Scientist: Which surface of the target, a lipocalin-like domain-containing protein from unclassified Bacteroidota, does this minibinder cover?

Colleague: Mostly β-strands and their loops, where aromatic side chains mix with acidic ones. The structures and binding effects here, however believable, are computed rather than measured.

Scientist: The target sequence is: MKYKTLSLAMMAVLLTLVMGCKKDSDNTAPVLGNFNYDGSSYSLSQGFIIGYGQSDTTSFGIDLVLMSSGLTIIESGGTATTVTGNGEVFGLSLFSTTQTVLEPGNYTFGLSQEAGTCTDGFLFIQYDPKNDEVVKQDAITGGTLVVIKVDDQYDLTMNMTTYLGKTTTASFKGTLSYLVAETKSLSLIQ

The starting binder is: MKKLKLDPEKISKKNGFLFFFLLMRLYAIKNGVPFSAVDFLKSLEGVKKEKRKEAYKKFFESLQ

The predicted pose of the binder on its target:
């Protein structure tokens, strides 16, 4: 087993992460993973668990959102409010037994809203939220997410198929930040 | 669970791709209606940039 070799590679990534976080407009934030799509590889440096404020349920809808360093989610008090920059997004809509932690295990695509199911997914390449543009986009329609979690560190592996007939593979090692999607800044009529 | 109501004009004007997706996901969860990323992607096929906000509005209306 090459655990020591893997640990050295992880330490190098962590050092790069610390250096990257010190710049205001830096696009060199540490790389924590990647996804492969349509013959290209795209770096991932941020991960989020997006919750929807459900209560009185045992199966919580959440979105796993992985992003390149070029995008920034703007938040207020733990609520995601907008996104800025230009970069990549790789996301999965799934159901879990909790809404603030992505529970370890296998998540497979299906139609049910039971914990352990992915129901949707998406990827955006060169997403520009200011101009609302993307160079490429696809929906993820099948495959498996494998979640390993030790303390607050996730090890995510994804092997997926898409609506446009592509395959996409992804990996991510790092923490996931919890955010809530809310409508308080939007056109809510109650 | 309390049903969520959204104003189609405000959500289509204020949100781009990612946050519109998340809002539709929130709407579907709160209202117990199905959501499909494939249907969202299909709603944008062939849609020119200047008509994307109208496409978002049409997608939201399809969830009613």
């Amino acid at each position: 087993m090459k655990y020591k070799t893997l640990s050295l590679a992880m330490m190098a990534v962590l050092l790069t992460l610390v250096m990257g976080c010190k710049k205001d407009s830096d696009n060199t934030a540490p790389v924590l993973g990647n996804f492969n799509y349509d013959g290209s590889s795209y770096s991932l440096s941020q991960g989020f668990i997006i919750g929807y404020g459900q209560s009185d349920t045992t199966s919580f809808g959440i979105d796993l959102v992985l992003m390149s360093s070029g995008l920034t989610i703007i938040e207020s008090g733990g609520t995601a409010t907008t996104v800025t920059g230009n970069g990549e997004v790789f996301g999965l809509s799934l159901f879990s037994t909790t809404q603030t932690v992505l529970e370890p295990g296998n998540y497979t695509f299906g139609l049910s809203q039971e914990a352990g199911t992915c129901t949707d997914g998406f990827l955006f390449i060169q997403y520009d939220p200011k101009n609302d543009e993307v160079v490429k986009q696809d929906a993820i329609t099948g495959g498996t997410l494998v979640v390993i979690k030790v303390d607050d560190q996730y090890d995510l592996t994804m092997n997926m198929t898409t609506y446009l007939g592509k395959t996409t593979t992804a990996s991510f090692k790092g923490t996931l930040s919890y955010l809530v999607a809310e409508t308080k800044s939007l056109s809510l009529i109650q | 669970m309390k049903k969520l109501k959204l104003d189609p004009e405000k959500i289509s004007k204020k949100n781009g791709f990612l946050f519109f997706f998340l809002l539709m996901r929130l709407y579907a969860i709160k209202n117990g209606v199905p959501f499909s990323a494939v249907d969202f992607l299909k709603s944008l096929e062939g849609v020119k940039k200047e008509k994307r906000k109208e496409a978002y509005k049409k997608f939201f209306e399809s969830l009613q």

Each candidate mutates the best binder so far, the template. Do I to Y at position 11 and V to F at position 38 strengthen binding?

Colleague: Binder I11 has no steady contact, and V38 rests on target Y163. Predicted binding weakens greatly. Y11 reaches target S185 and F38 keeps Y163, but the binder's first strand leaves T183 to pair with the target's tail. The added bulk may favor this shifted pose.

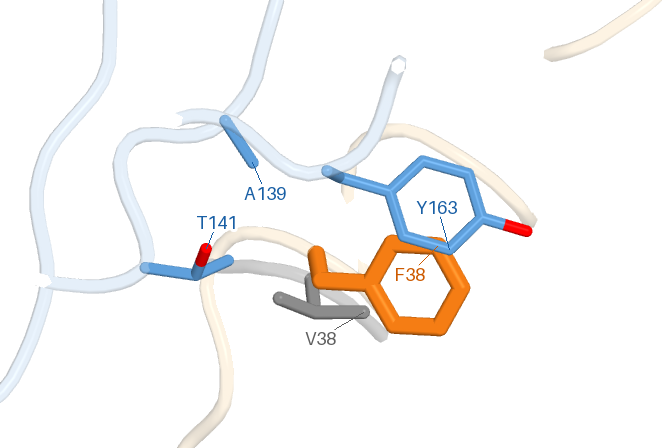
V to F at position 38 near target A139, T141 and Y163, with the old side chain gray, the new orange and the target blue. In every panel, a dashed line is a polar contact in that particular model; the text goes by what most predictions agree on, which may be fewer bonds.

Scientist: Are K to Y at position 14 and F to L at position 35 bad news?

Colleague: Binder K14 has no lasting partner, while F35 lies against target D120. The predicted news is neither good nor bad. Y14 meets target L186 and L188, while L35 only grazes D120, so gain and loss may cancel.

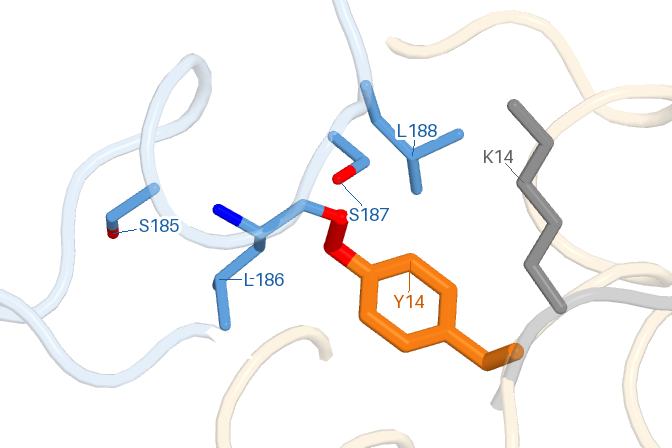
K to Y at position 14, with target residues S185 through L188.

Scientist: With F to L at position 19 and L to Y at position 41, does the binder hold differently?

Colleague: Binder F19 covers target A80 through V83, and L41 covers Q137 through A139. The modelled hold is much the same. L19 keeps target T82 and V83 and adds L186; Y41 trades A139 for Y163 and L164. Both sites seem to tolerate another large, mostly nonpolar group.

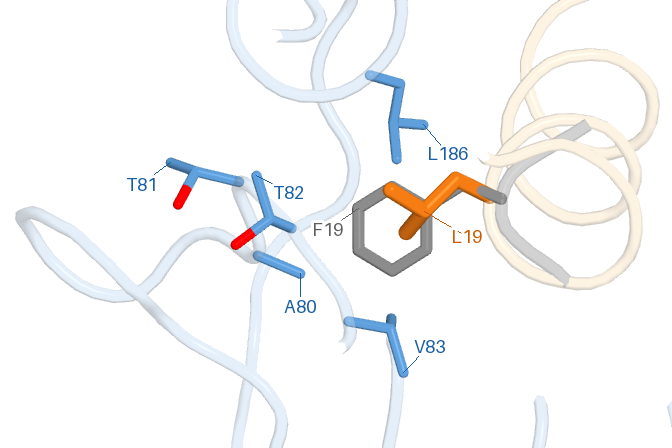
F to L at position 19, with target A80 through V83 and L186.

Scientist: Do K to I at position 2 and K to E at position 14 reduce affinity?

Colleague: Neither lysine touches the target steadily. Predicted affinity increases, making this the template. The pose shifts: binder I2 packs against target E75 and L179 and pairs backbones with V180, while E14 only brushes P129 and K130. Isoleucine favors strands, which may explain the gain, though it is not tested alone.

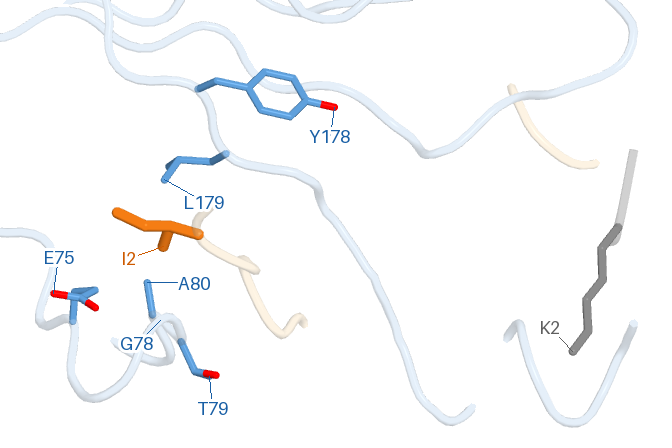
K to I at position 2 near target E75, Y178 and L179, with the old binder laid onto the new pose.

Scientist: Following L to V at position 18 and R to M at position 25, how does binding compare?

Colleague: Binder L18 nestles among target F122, F124 and Y127. R25 forms a salt bridge with target D63 and hydrogen bonds with S93 and the I62 backbone. Predicted binding is far worse. The pose moves, V18 scarcely reaches Y127, and M25 has no steady partner. Uncharged methionine cannot replace that polar network, though either loss could matter.

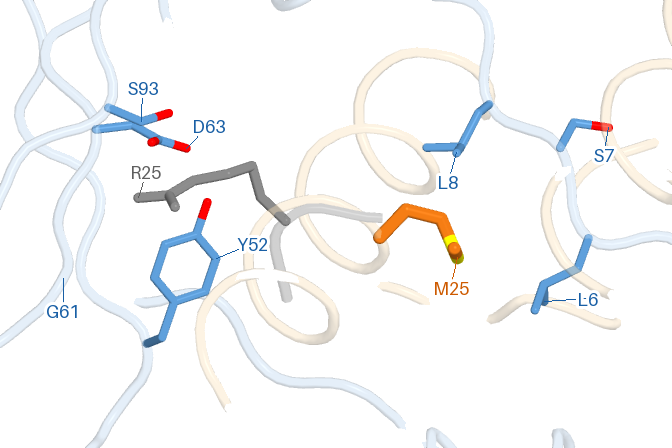
R to M at position 25, with target Y52, G61, D63 and S93.

Scientist: Do K to G at position 3 and L to S at position 41 strengthen binding?

Colleague: Binder K3 pairs backbones with target G78 and A80, and L41 rests on D138 and A139. Computed binding weakens sharply. G3 pairs with target I189 instead, and S41 hardly touches anything. Flexible glycine may loosen the strand, while serine offers little packing surface.

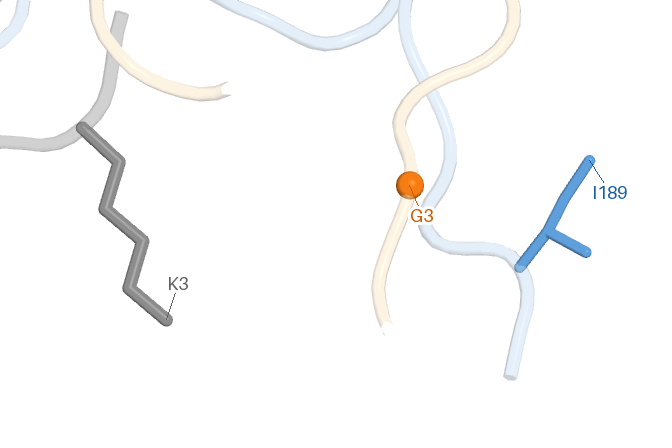
K to G at position 3 near target I189, with the old binder laid onto the new pose.

Scientist: Are F to W at position 17 and K to E at position 30 bad news?

Colleague: Binder F17 touches target F124, Y127, D132 and V134; K30 hydrogen-bonds to the Y52 and G53 backbone. The prediction is about neutral. W17 keeps F124 and a backbone bond to D132, E30 loses the lysine's bonds, and a pose shift costs contacts at binder M1 and I2. The contacts don't explain this tolerance.

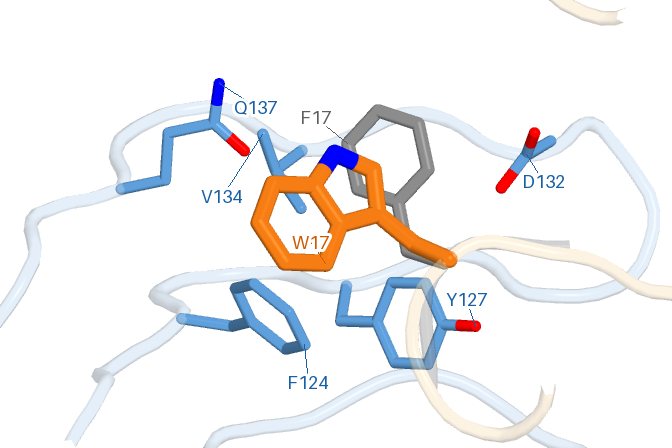
F to W at position 17, with target F124, Y127, D132 and V134.

Scientist: With L to I at position 26 and S to M at position 36, does the hold change?

Colleague: Binder L26 spans target Y52, E182, T183 and L186, while S36 skims D120. The modelled binder loses much of its hold. I26 reaches only Y52 and A181, although M36 now packs against D120. Isoleucine branches near the backbone and may fit this helix position poorly.

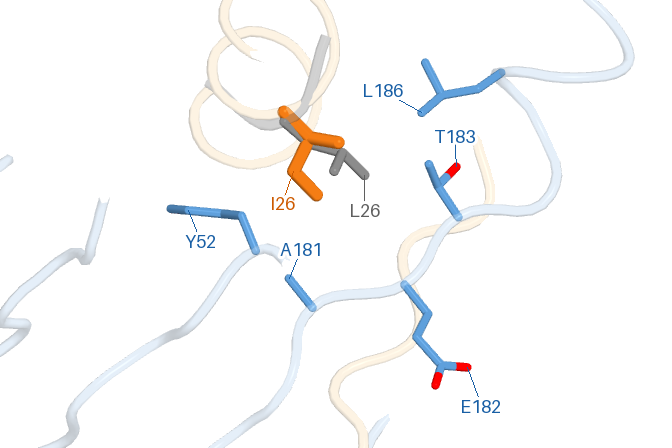
L to I at position 26, with target Y52, A181, E182, T183 and L186.

Scientist: Do L to A at position 26 and K to L at position 57 reduce affinity?

Colleague: Binder L26 has those same partners, and K57 has no steady one. Predicted affinity decreases, though less severely. A26 retains only target Y52, and L57 gains nothing. Together, these two candidates suggest that leucine's reach matters at position 26.

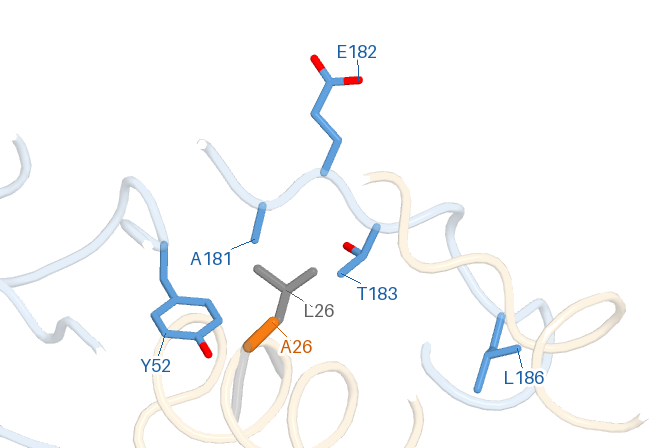
L to A at position 26, with target Y52, E182, T183 and L186.

Scientist: Following E to G at position 14 and V to S at position 38, how does binding compare?

Colleague: Binder E14 brushes target P129 and K130, and V38 sits on Y163. Predicted binding is worse. G14 grazes target D132, and S38 still meets Y163. A small polar group may suit that ring less than valine does.

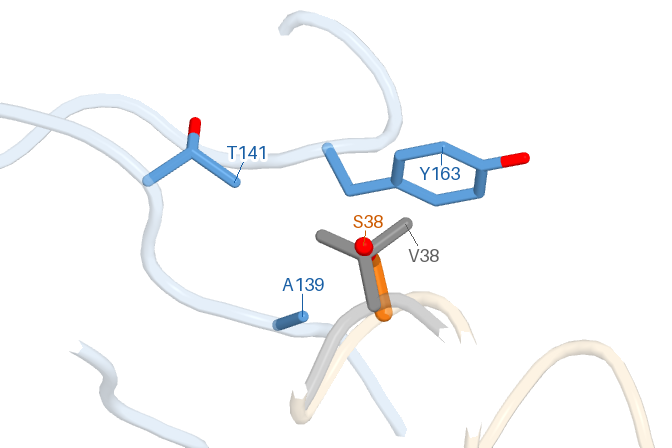
V to S at position 38, with target A139, T141 and Y163.

Scientist: Do I to V at position 2 and K to N at position 13 strengthen binding?

Colleague: Binder I2 contacts target E75, L179 and V180; K13 has no regular partner. Predicted binding drops steeply. N13 stays unengaged, while V2 lands on target L188 as the strand moves to the tail. Valine also favors strands, so isoleucine's extra carbon may help select the pairing.

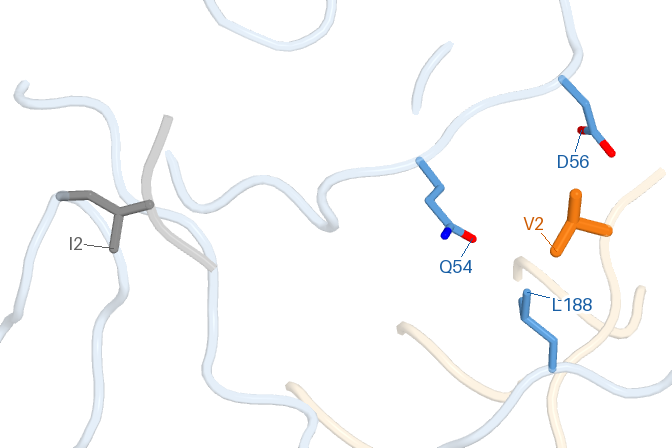
I to V at position 2 near target Q54, D56 and L188, with the old binder laid onto the new pose.

Scientist: Are N to A at position 15 and F to G at position 35 bad news?

Colleague: Binder N15 touches target T82 and hydrogen-bonds to the V83 backbone; F35 barely meets D120. The predicted news is very bad. A15 loses both contacts, while G35 gains a backbone bond with target T119. Losing asparagine's amide or loosening the loop with glycine could be responsible.

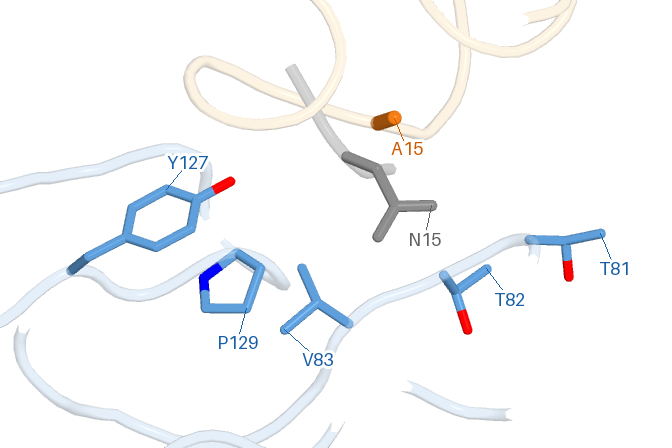
N to A at position 15, with target T82, V83, Y127 and P129.

Scientist: With E to G at position 14 and F to Y at position 21, does the hold change?

Colleague: Binder E14 skirts target P129 and K130, and F21 lies on F122. The modelled binder holds better and becomes the template. Y21 keeps F122 and adds a hydrogen bond to target S93, which R25 relinquishes. G14 makes little contact, but binder G16 gains a backbone bond to target D132. Either mutation may help; if glycine does, serine at position 38 presumably outweighs it in the earlier pairing.

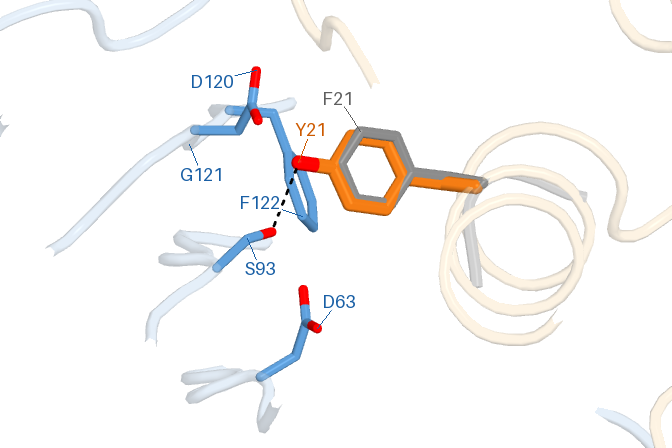
F to Y at position 21, with target D63, S93 and F122.

Scientist: Do L to V at position 18 and L to E at position 41 reduce affinity?

Colleague: Binder L18 contacts target F122 and Y127; L41 covers F124 and Q137 through A139. Predicted affinity falls a long way. In a shifted pose, V18 trades F122 for F124, and E41 sits near the likewise negative target D138. Repulsion is plausible, but V18 also appears in an earlier large drop.

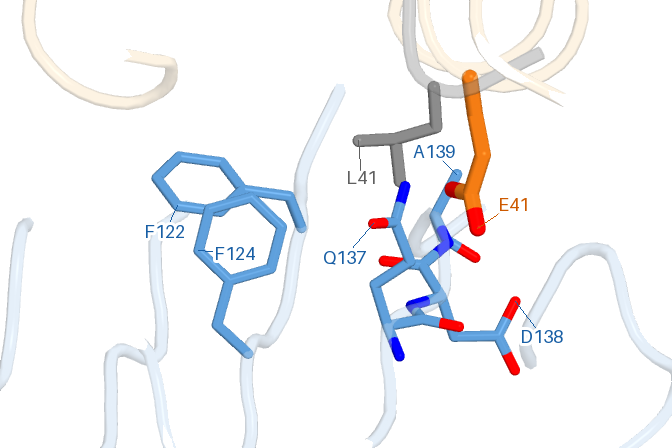
L to E at position 41, with target F124, Q137, D138 and A139.

Scientist: Following Y to W at position 21 and K to Q at position 30, how does binding compare?

Colleague: Binder Y21 engages target S93 and F122, and K30 bonds to the Y52 and G53 backbone. Predicted binding is worse. W21 spreads over target G91, G121 and F122 without the S93 bond, and Q30 disengages. Since losing K30 is tolerated in another candidate, tryptophan's bulk is the likelier cause.

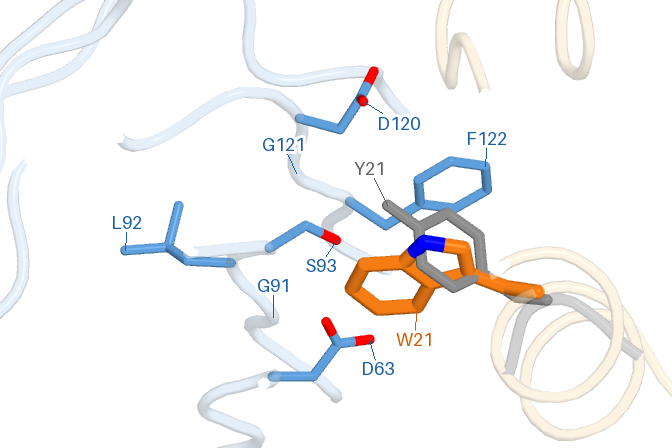
Y to W at position 21, with target G91, S93, G121 and F122.

Scientist: Do F to I at position 17 and Y to F at position 21 strengthen binding?

Colleague: Binder F17 touches target F124, Y127, D132 and V134, and Y21 engages S93 and F122. Predicted binding roughly matches the template, which stays. I17 still packs against F124 and D132, F21 keeps F122, and binder R25 reclaims target S93. That exchange may make tyrosine's hydroxyl dispensable.

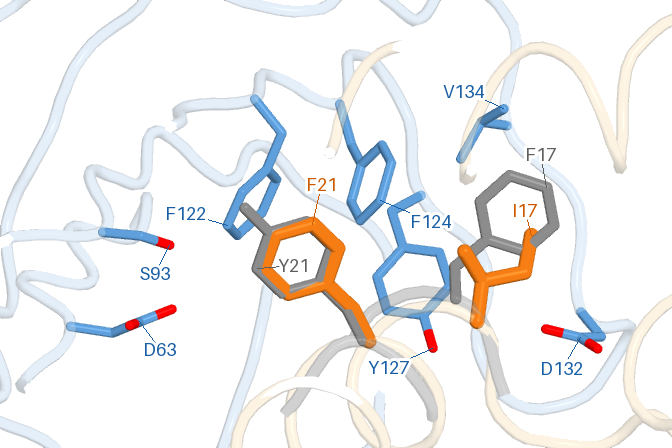
F to I at position 17 and Y to F at position 21, with target S93, F122, F124 and D132.

Scientist: Which design is best overall?

Colleague: It carries K to I at position 2, K to G at position 14 and F to Y at position 21, and is predicted to bind far better than the start: MIKLKLDPEKISKGNGFLFFYLLMRLYAIKNGVPFSAVDFLKSLEGVKKEKRKEAYKKFFESLQ

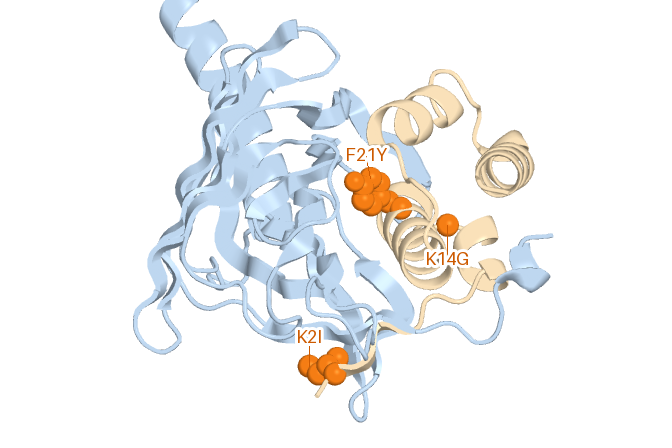
The final complex, target pale blue and binder pale orange, with side chains differing from the start as orange spheres.

Scientist: What does this target want from a binder?

Colleague: With the caution that mutations come in pairs, the predictions favor a first strand, bearing I2, paired between target G78–A80 and V180–E182. The main helix carries much of the rest: binder L18 and tyrosine or phenylalanine at position 21 against target F122, positively charged R25 against D63, and L26 reaching from Y52 to T183. They also favor binder N15 for hydrogen bonding, V38 against target Y163, and a large, mostly nonpolar residue at position 41. Positions 17 and 19 accept other hydrophobic groups. They disfavor shortening I2, L18 or L26, glycine in the first strand, tryptophan at position 21, and negative charge beside target D138.